Student: The target is a GGDEF domain-containing protein.

Target sequence: MRTDDPQAEPLHIVDRTTGLFNDRFVRPVLEDELARAHRYQRNLGVLLIEANGSMPVDEALKTMAAALASTVRDVDTPGVLGRTPPQLLAILPDTDVAGTAHAANRVLAAVNESLKPQGASAAVGLVCIRPGQRVRAGAVIESASRSLRSGRPEMMGKPA

Starting minibinder: MTEEERIKLELIDKIFEAALPFMRRHKKLASKELMNLPIADIKDNVEALKDQRKEVEKLMGLQ

Co-folded model of the target and the binder:
């Protein structure tokens, strides 16, 4: 029996709530940026931003996404990594560990200022990927997650 | 190129006109995904991004 699905998800690459890349697409984007960084022997920074508290997921993501998008450079890529809990990813081409830490501080300040009226806050994890070793998006996300939990920056890969 | 493919490519260009700047960096990868959608779904992406861009710009004061 044939089934018509008029409610099929129309947005395959963006999150409807935020307009950022959705979790399905942001992972291939991260893989592409990792490959590019390795090919051109440049550092890559990655931020993971996670809301805490009981705020509705869509409101948390919308608020954080607007703050993140207003903070990153044109070459940077923000995306939604998860909804349970609400998580955003930022991919920062050509960014060493110091640059990644500076970006993390700016993003966290902007996000927390935007969440403050709703009594919520966020935390940030960060990883800098050095280009001399090929690394995969899954390992990068795990490293950024560890950084978020520990509050300390993570480093991956090897020097150029 | 078929007429359907031409229509899709035109709509995909509108997606990237409506998108935040970061999406243009990834247009090639994104376009591969979008070409697999029905025309109606691609049109929905255009309208959704126009609406979201206006809302994001309002929140950020970028009008």
């Amino acid at each position: 029996m044939r089934t018509d699905d008029p409610q099929a998800e129309p947005l395959h690459i963006v999150d409807r709530t935020t307009g950022l890349f959705n979790d399905r697409f942001v992972r291939p984007v991260l893989e592409d940026e990792l490959a590019r960084a390795h090919r051109y022997q440049r550092n890559l920074g990655v931020l993971l931003i996670e809301a805490n508290g009981s705020m509705p997921v869509d409101e948390a993501l919308k608020t954080m996404a607007a703050a993140l998008a207003s903070t990153v450079r044109d070459v940077d890529t923000p995306g939604v990594l998860g909804r349970t809990p609400p998580q955003l990813l930022a991919i920062l081409p050509d960014t060493d560990v110091a640059g990644t830490a500076h970006a993390a501080n700016r993003v966290l300040a902007a996000v927390n200022e935007s969440l403050k009226p709703q009594g919520a806050s966020a935390a940030v994890g960060l990883v800098c990927i050095r280009p001399g070793q090929r690394v995969r998006a899954g390992a990068v996300i795990e490293s950024a997650s560890r950084s978020l939990r520990s509050g300390r920056p993570e480093m991956m890969g090897k020097p150029a | 190129m078929t007429e359907e493919e031409r229509i899709k490519l035109e709509l995909i260009d509108k997606i990237f006109e409506a998108a935040l700047p970061f999406m243009r960096r990834h247009k090639k990868l994104a376009s591969k995904e979008l070409m697999n959608l029905p025309i109606a779904d691609i049109k929905d992406n255009v309208e959704a991004l126009k609406d979201q861009r206006k809302e994001v710009e309002k929140l950020m004061g970028l009008q």

Tutor: Every structure here, and every gain, loss or tie in binding, is computed rather than measured.

Student: Binder R25, in helix 2, forms a salt bridge with target E33, rests against V75 and P93, and lies near the like-charged R36. Should R25→M bind worse than the start?

Tutor: Yes, it is predicted to bind worse. Methionine only grazes target D74, and binder E55 loses touch with target K62. The lost salt bridge probably outweighs any relief from repulsion. The start remains our baseline.

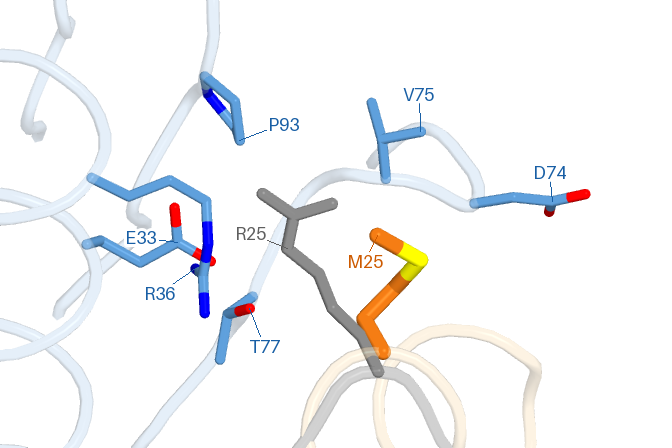
R25→M near target E33, R36 and V75, with the old side chain gray, the new one orange and target residues blue. The close-ups each come from a single predicted structure, whose polar contacts are dashed; only those that persist from model to model count as bonds in the text.

Student: Binder Q52, in helix 3, lies against target T18 and G19. How would affinity compare with Q52→G?

Tutor: Predicted affinity is higher, so this becomes the baseline. Glycine makes a backbone-to-backbone hydrogen bond with target R16, while binder A48, L49 and V56 gain contacts with target V14, G19 and T18, respectively. Removing the side chain probably lets the helix settle closer.

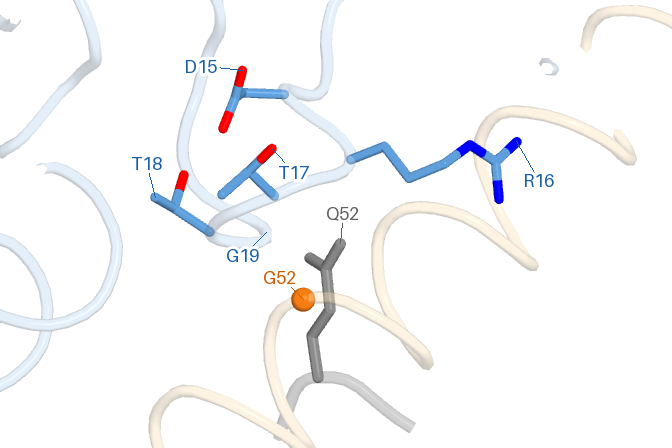
Q52→G beside target R16, T18 and G19.

Student: Should I expect G52→A, at the binder glycine bonded to target R16, to leave binding intact or alter it?

Tutor: Expect it to be far worse, so glycine stays. No reliable bound arrangement emerges. Even a methyl group may obstruct the close backbone approach, though that doesn't explain why the larger glutamine still allows a modelled complex.

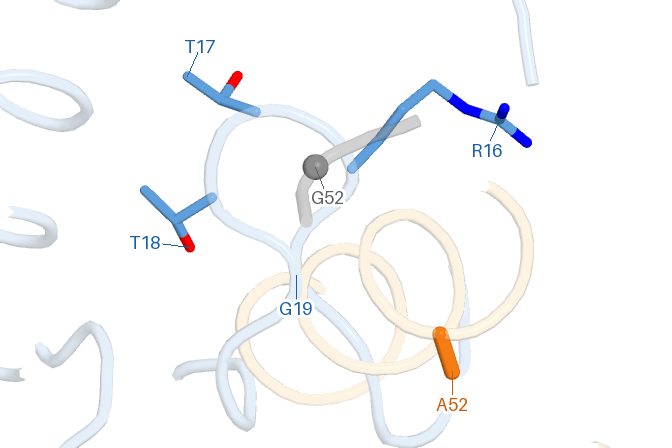
G52→A laid onto the baseline's pose, beside target R16, T17, T18 and G19.

Student: Binder E47, in helix 3, only brushes target R16. True or false: E47→K binds less tightly than the baseline.

Tutor: False; predicted binding is roughly equal, and we keep E47. Lysine finds no steady partner, suggesting a peripheral position. Elsewhere, binder D51 and G52 lose their bonds to target R16, perhaps offset by extra packing around binder F22.

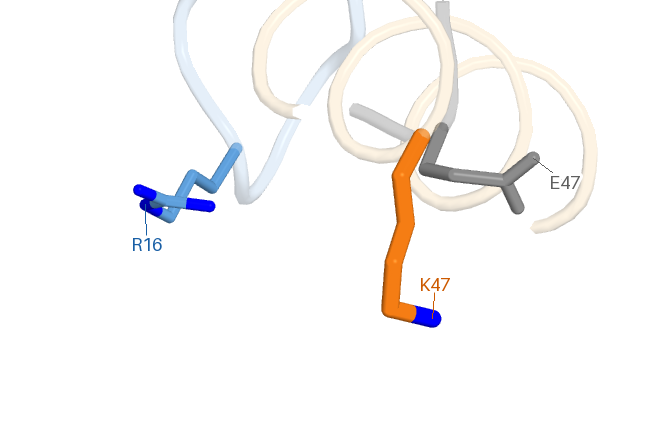
E47→K near target R16.

Student: Binder R53, also in helix 3, lightly touches target T18 and G19. What is the expected outcome of R53→K?

Tutor: Probably unchanged binding, and the baseline stands. Lysine makes the same faint contacts, and one long, positive side chain plausibly substitutes for another.

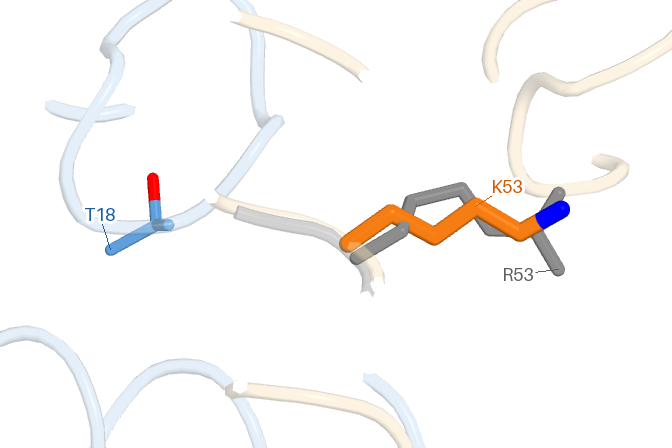
R53→K near target T18.

Student: Binder D44, in helix 3, just reaches target L11 and R16. Is binding preserved with D44→E?

Tutor: Yes, essentially preserved in the prediction. The longer glutamate packs against and hydrogen-bonds to target H12 and forms a salt bridge with R16, while binder M60 loses target S70. New polar contacts may only just repay the cost of shedding water. D44 stays.

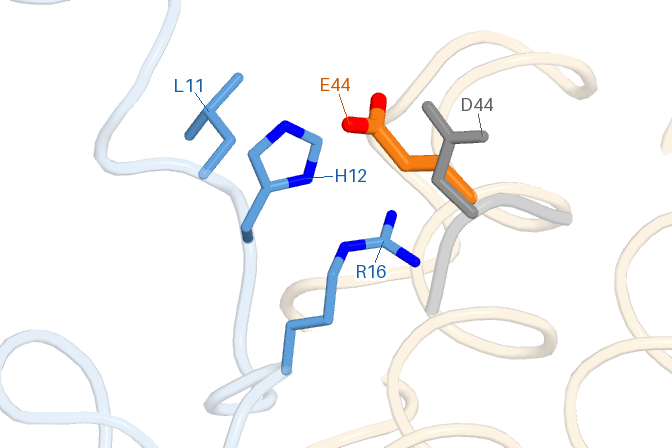
D44→E with target L11, H12 and R16.

Student: Returning to binder R53 and its light touch on target T18 and G19, should R53→S bind worse than the baseline?

Tutor: Yes, it is predicted to be worse, so arginine stays. Serine grazes the same residues, so the local contacts don't explain it. Packing shifts elsewhere, with binder A48 and L49 losing target V14 and G19. Arginine and lysine may support the helix better, or their charge may help.

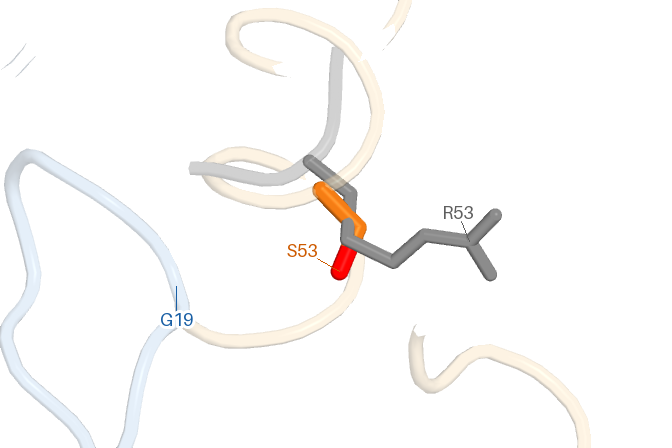
R53→S near target G19.

Student: Binder L37 sits in a loop against target H12. Imagine a variant differing only by L37→F. How would its affinity compare?

Tutor: Its computed affinity is higher, making it the new baseline. Phenylalanine spans target L11, H12 and I13, so the broad ring likely covers this target loop more fully. Binder F16 and F22 also gain packing, although a few other contacts drop away.

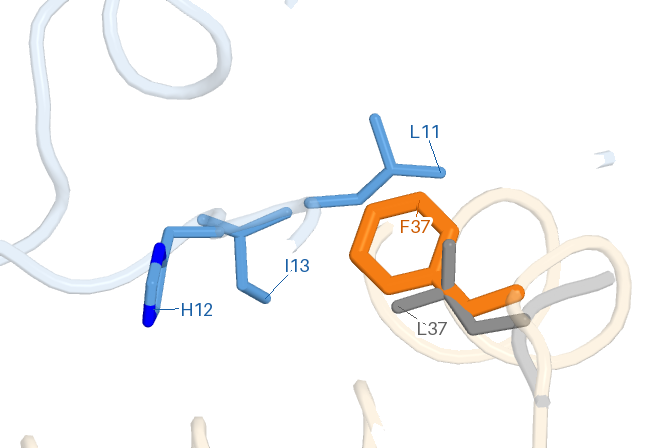
L37→F beside target L11, H12 and I13.

Student: The binder's own E33, in helix 2, leans on target F25. Should E33→F leave binding intact or alter it?

Tutor: It should leave predicted binding intact. The ring meets target I13, F25 and P28, but more contact brings no clear benefit, perhaps because this spot stays partly exposed. We keep glutamate.

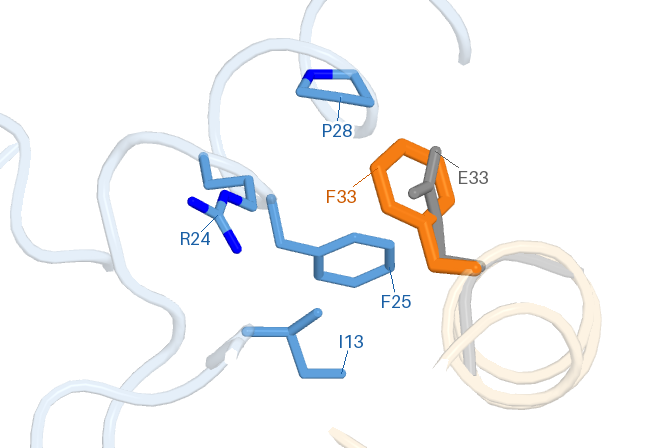
Binder E33→F with target I13, R24, F25 and P28.

Student: Binder L49, in helix 3, contacts target V14 and G19. True or false: L49→V binds less tightly.

Tutor: False; it is predicted to bind more tightly and becomes the baseline. Valine retains only target G19, and binder N45 loses a hydrogen bond to the backbone of target V14. Those losses don't explain the gain, though a shorter side chain may fit more easily against the loop.

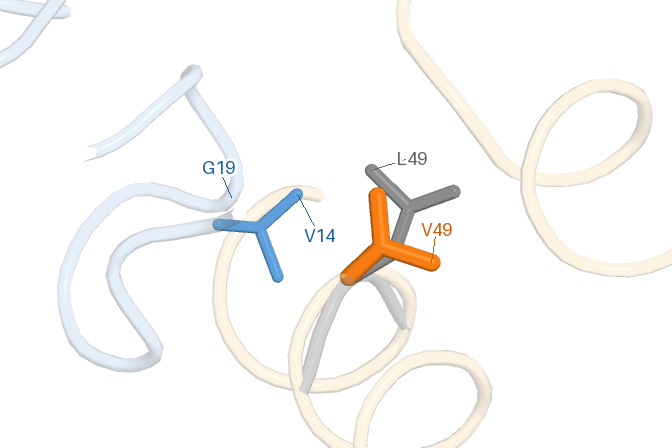
L49→V beside target V14 and G19.

Student: Binder F22, in helix 2, nestles among target L20, A69, V72 and P78. What should I expect from F22→T?

Tutor: Probably diminished binding, so F22 stays. Threonine touches only target D74, and binder R25, D41 and D51 each lose a polar bond. A small polar side chain presumably cannot fill the hydrophobic patch that the ring occupies.

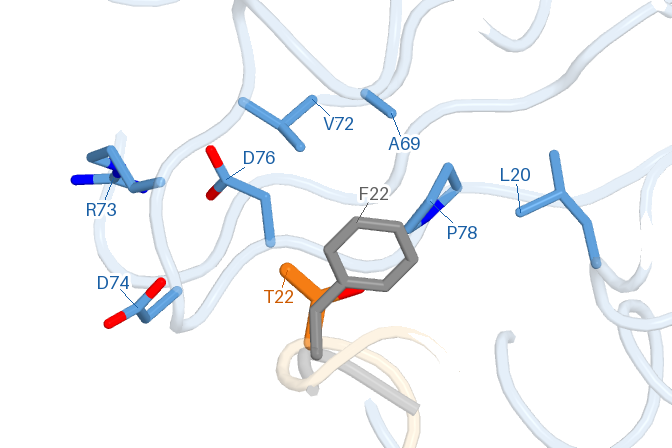
F22→T among target L20, A69, V72, D74 and P78.

Student: In this baseline, binder G52 still bonds to the backbone of target R16. Is binding preserved with G52→A here?

Tutor: No, predicted binding is greatly reduced, again without a dependable placement on the target. Having F37 and V49 in the binder apparently makes no room for the methyl group, and glycine is retained.

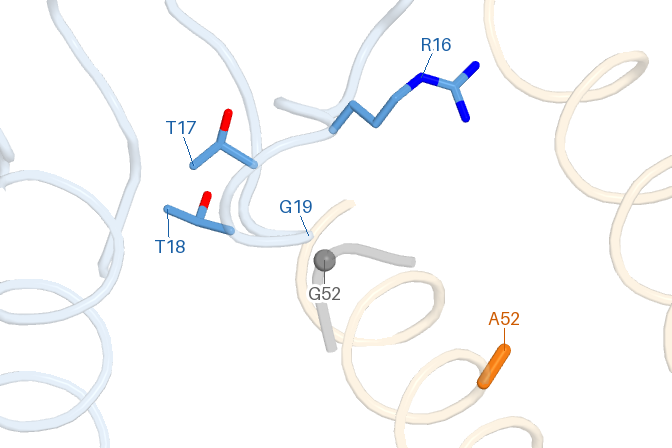
G52→A overlaid on the current baseline's pose, near target R16 through G19.

Student: Binder E55, in helix 3, lies along target K62 and forms a salt bridge with it. Should E55→L bind worse?

Tutor: Yes, the prediction is worse, and E55 stays. Leucine still touches target K62 but cannot pair with its charge, which is the likely cost. Binder F16 and M23 also lose contacts, while V49, L59 and M60 gain some.

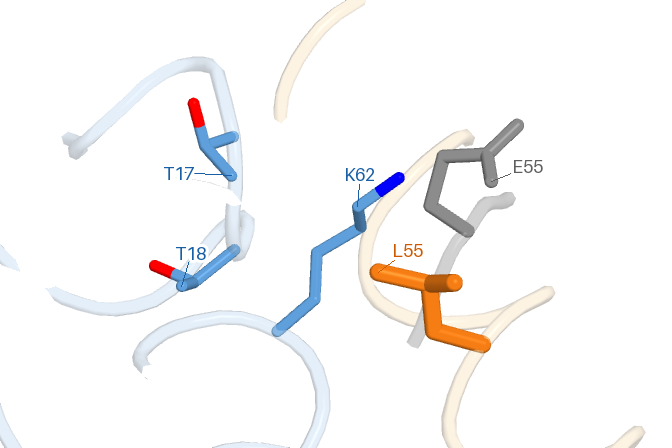
E55→L near target T17, T18 and K62.

Student: Binder R25 now pairs with target E33, touches V75 and hydrogen-bonds to its backbone. How would affinity compare with R25→M on this baseline?

Tutor: Modelled affinity is far lower, with no convincing bound structure, so we keep arginine. Methionine can supply neither the salt bridge nor that hydrogen bond. Both variants at this position suggest that arginine's charged tip anchors helix 2.

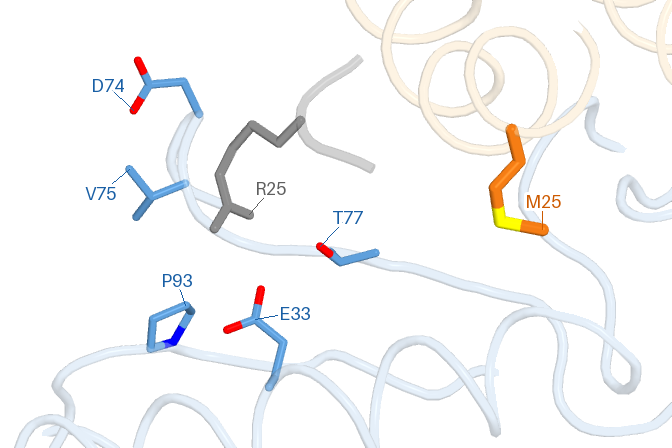
R25→M laid onto the baseline's pose, near target E33, V75 and P93.

Student: Binder E33 now forms a salt bridge with target R24. Should I expect E33→D to leave binding intact?

Tutor: Yes, expect it to stay intact; the baseline stands. Aspartate keeps the bridge, and binder F16 gains target I13. Since phenylalanine is also tolerated on an earlier baseline, this position seems undemanding about size and charge.

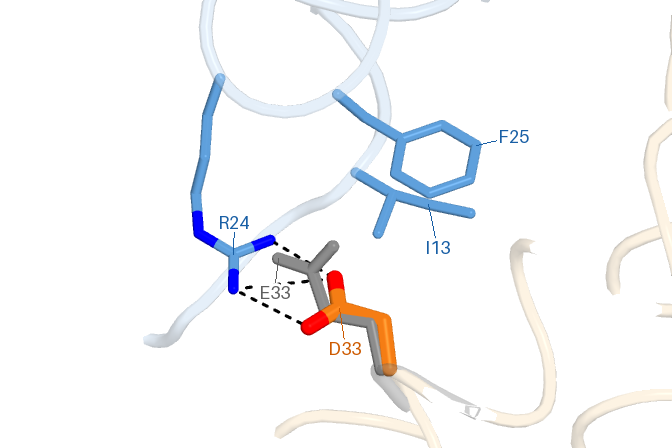
Binder E33→D beside target I13, R24 and F25.

Student: Binder E47 still only skims target R16. True or false: E47→K binds less tightly than this baseline.

Tutor: False; computed binding is about equal, and E47 stays. Lysine also skims target R16, while binder D44 loses its bonds to target H12 and R16. That suggests those bonds contribute little on balance.

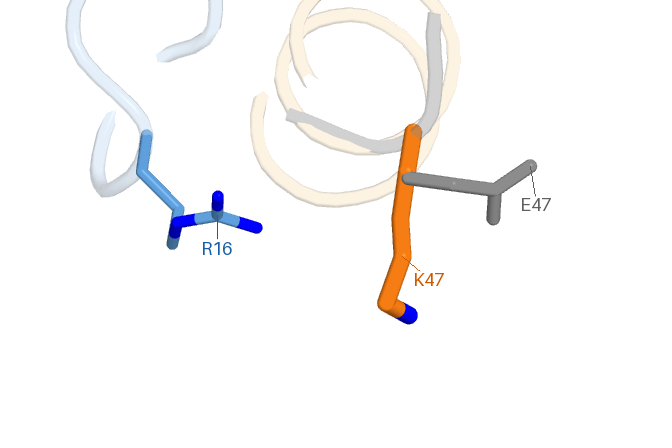
E47→K on the current baseline, beside target R16.

Student: Binder L59, in helix 3, rests on target K62 and A66. What is the expected outcome of L59→Y?

Tutor: Probably unchanged binding, so leucine stays. Tyrosine hydrogen-bonds to target E59 and touches K62 and T63, but gives up A66. Binder M60 loses target A69, and binder R25 its hydrogen bond to target V75, so gains and losses may cancel.

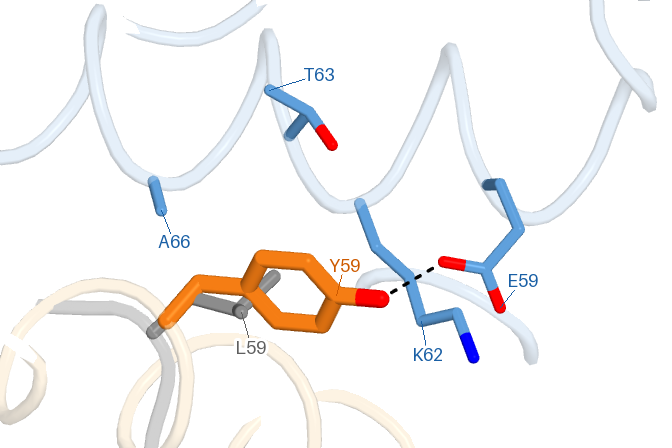
Binder L59→Y with target E59, K62, T63 and A66.

Student: Which design comes out best overall?

Tutor: The one carrying Q52→G/L37→F/L49→V. It is predicted to bind far better than the start, with a confidently modelled interface.

Its sequence: MTEEERIKLELIDKIFEAALPFMRRHKKLASKELMNFPIADIKDNVEAVKDGRKEVEKLMGLQ

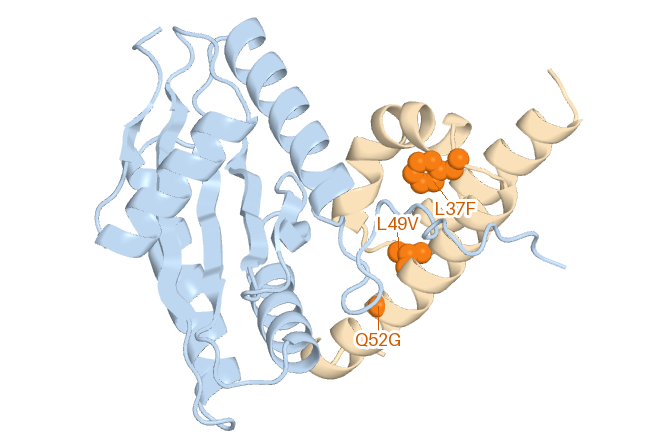
The final complex, with the target pale blue, the binder pale orange and the changes Q52→G/L37→F/L49→V as orange spheres.

Student: What does this target want from a binder?

Tutor: The predictions favor a close fit along the target loop from L11 to G19. On the binder, that means glycine at 52 for the backbone bond to target R16, compact valine over leucine at 49, and an aromatic ring at 37 across target L11, H12 and I13.

They also favor a large hydrophobic side chain at binder 22, among target L20, A69, V72 and P78, and two charge pairs: binder R25 with target E33, and binder E55 with target K62. Binder 53 does better with arginine or lysine than with serine, for uncertain reasons.

By these predictions, avoid adding a side chain at 52, making 22 small and polar, or replacing the charges at 25 and 55 with hydrophobic groups. Binder positions 33, 44, 47 and 59 tolerate the changes tried, but extra contacts there bring no clear gain in predicted binding.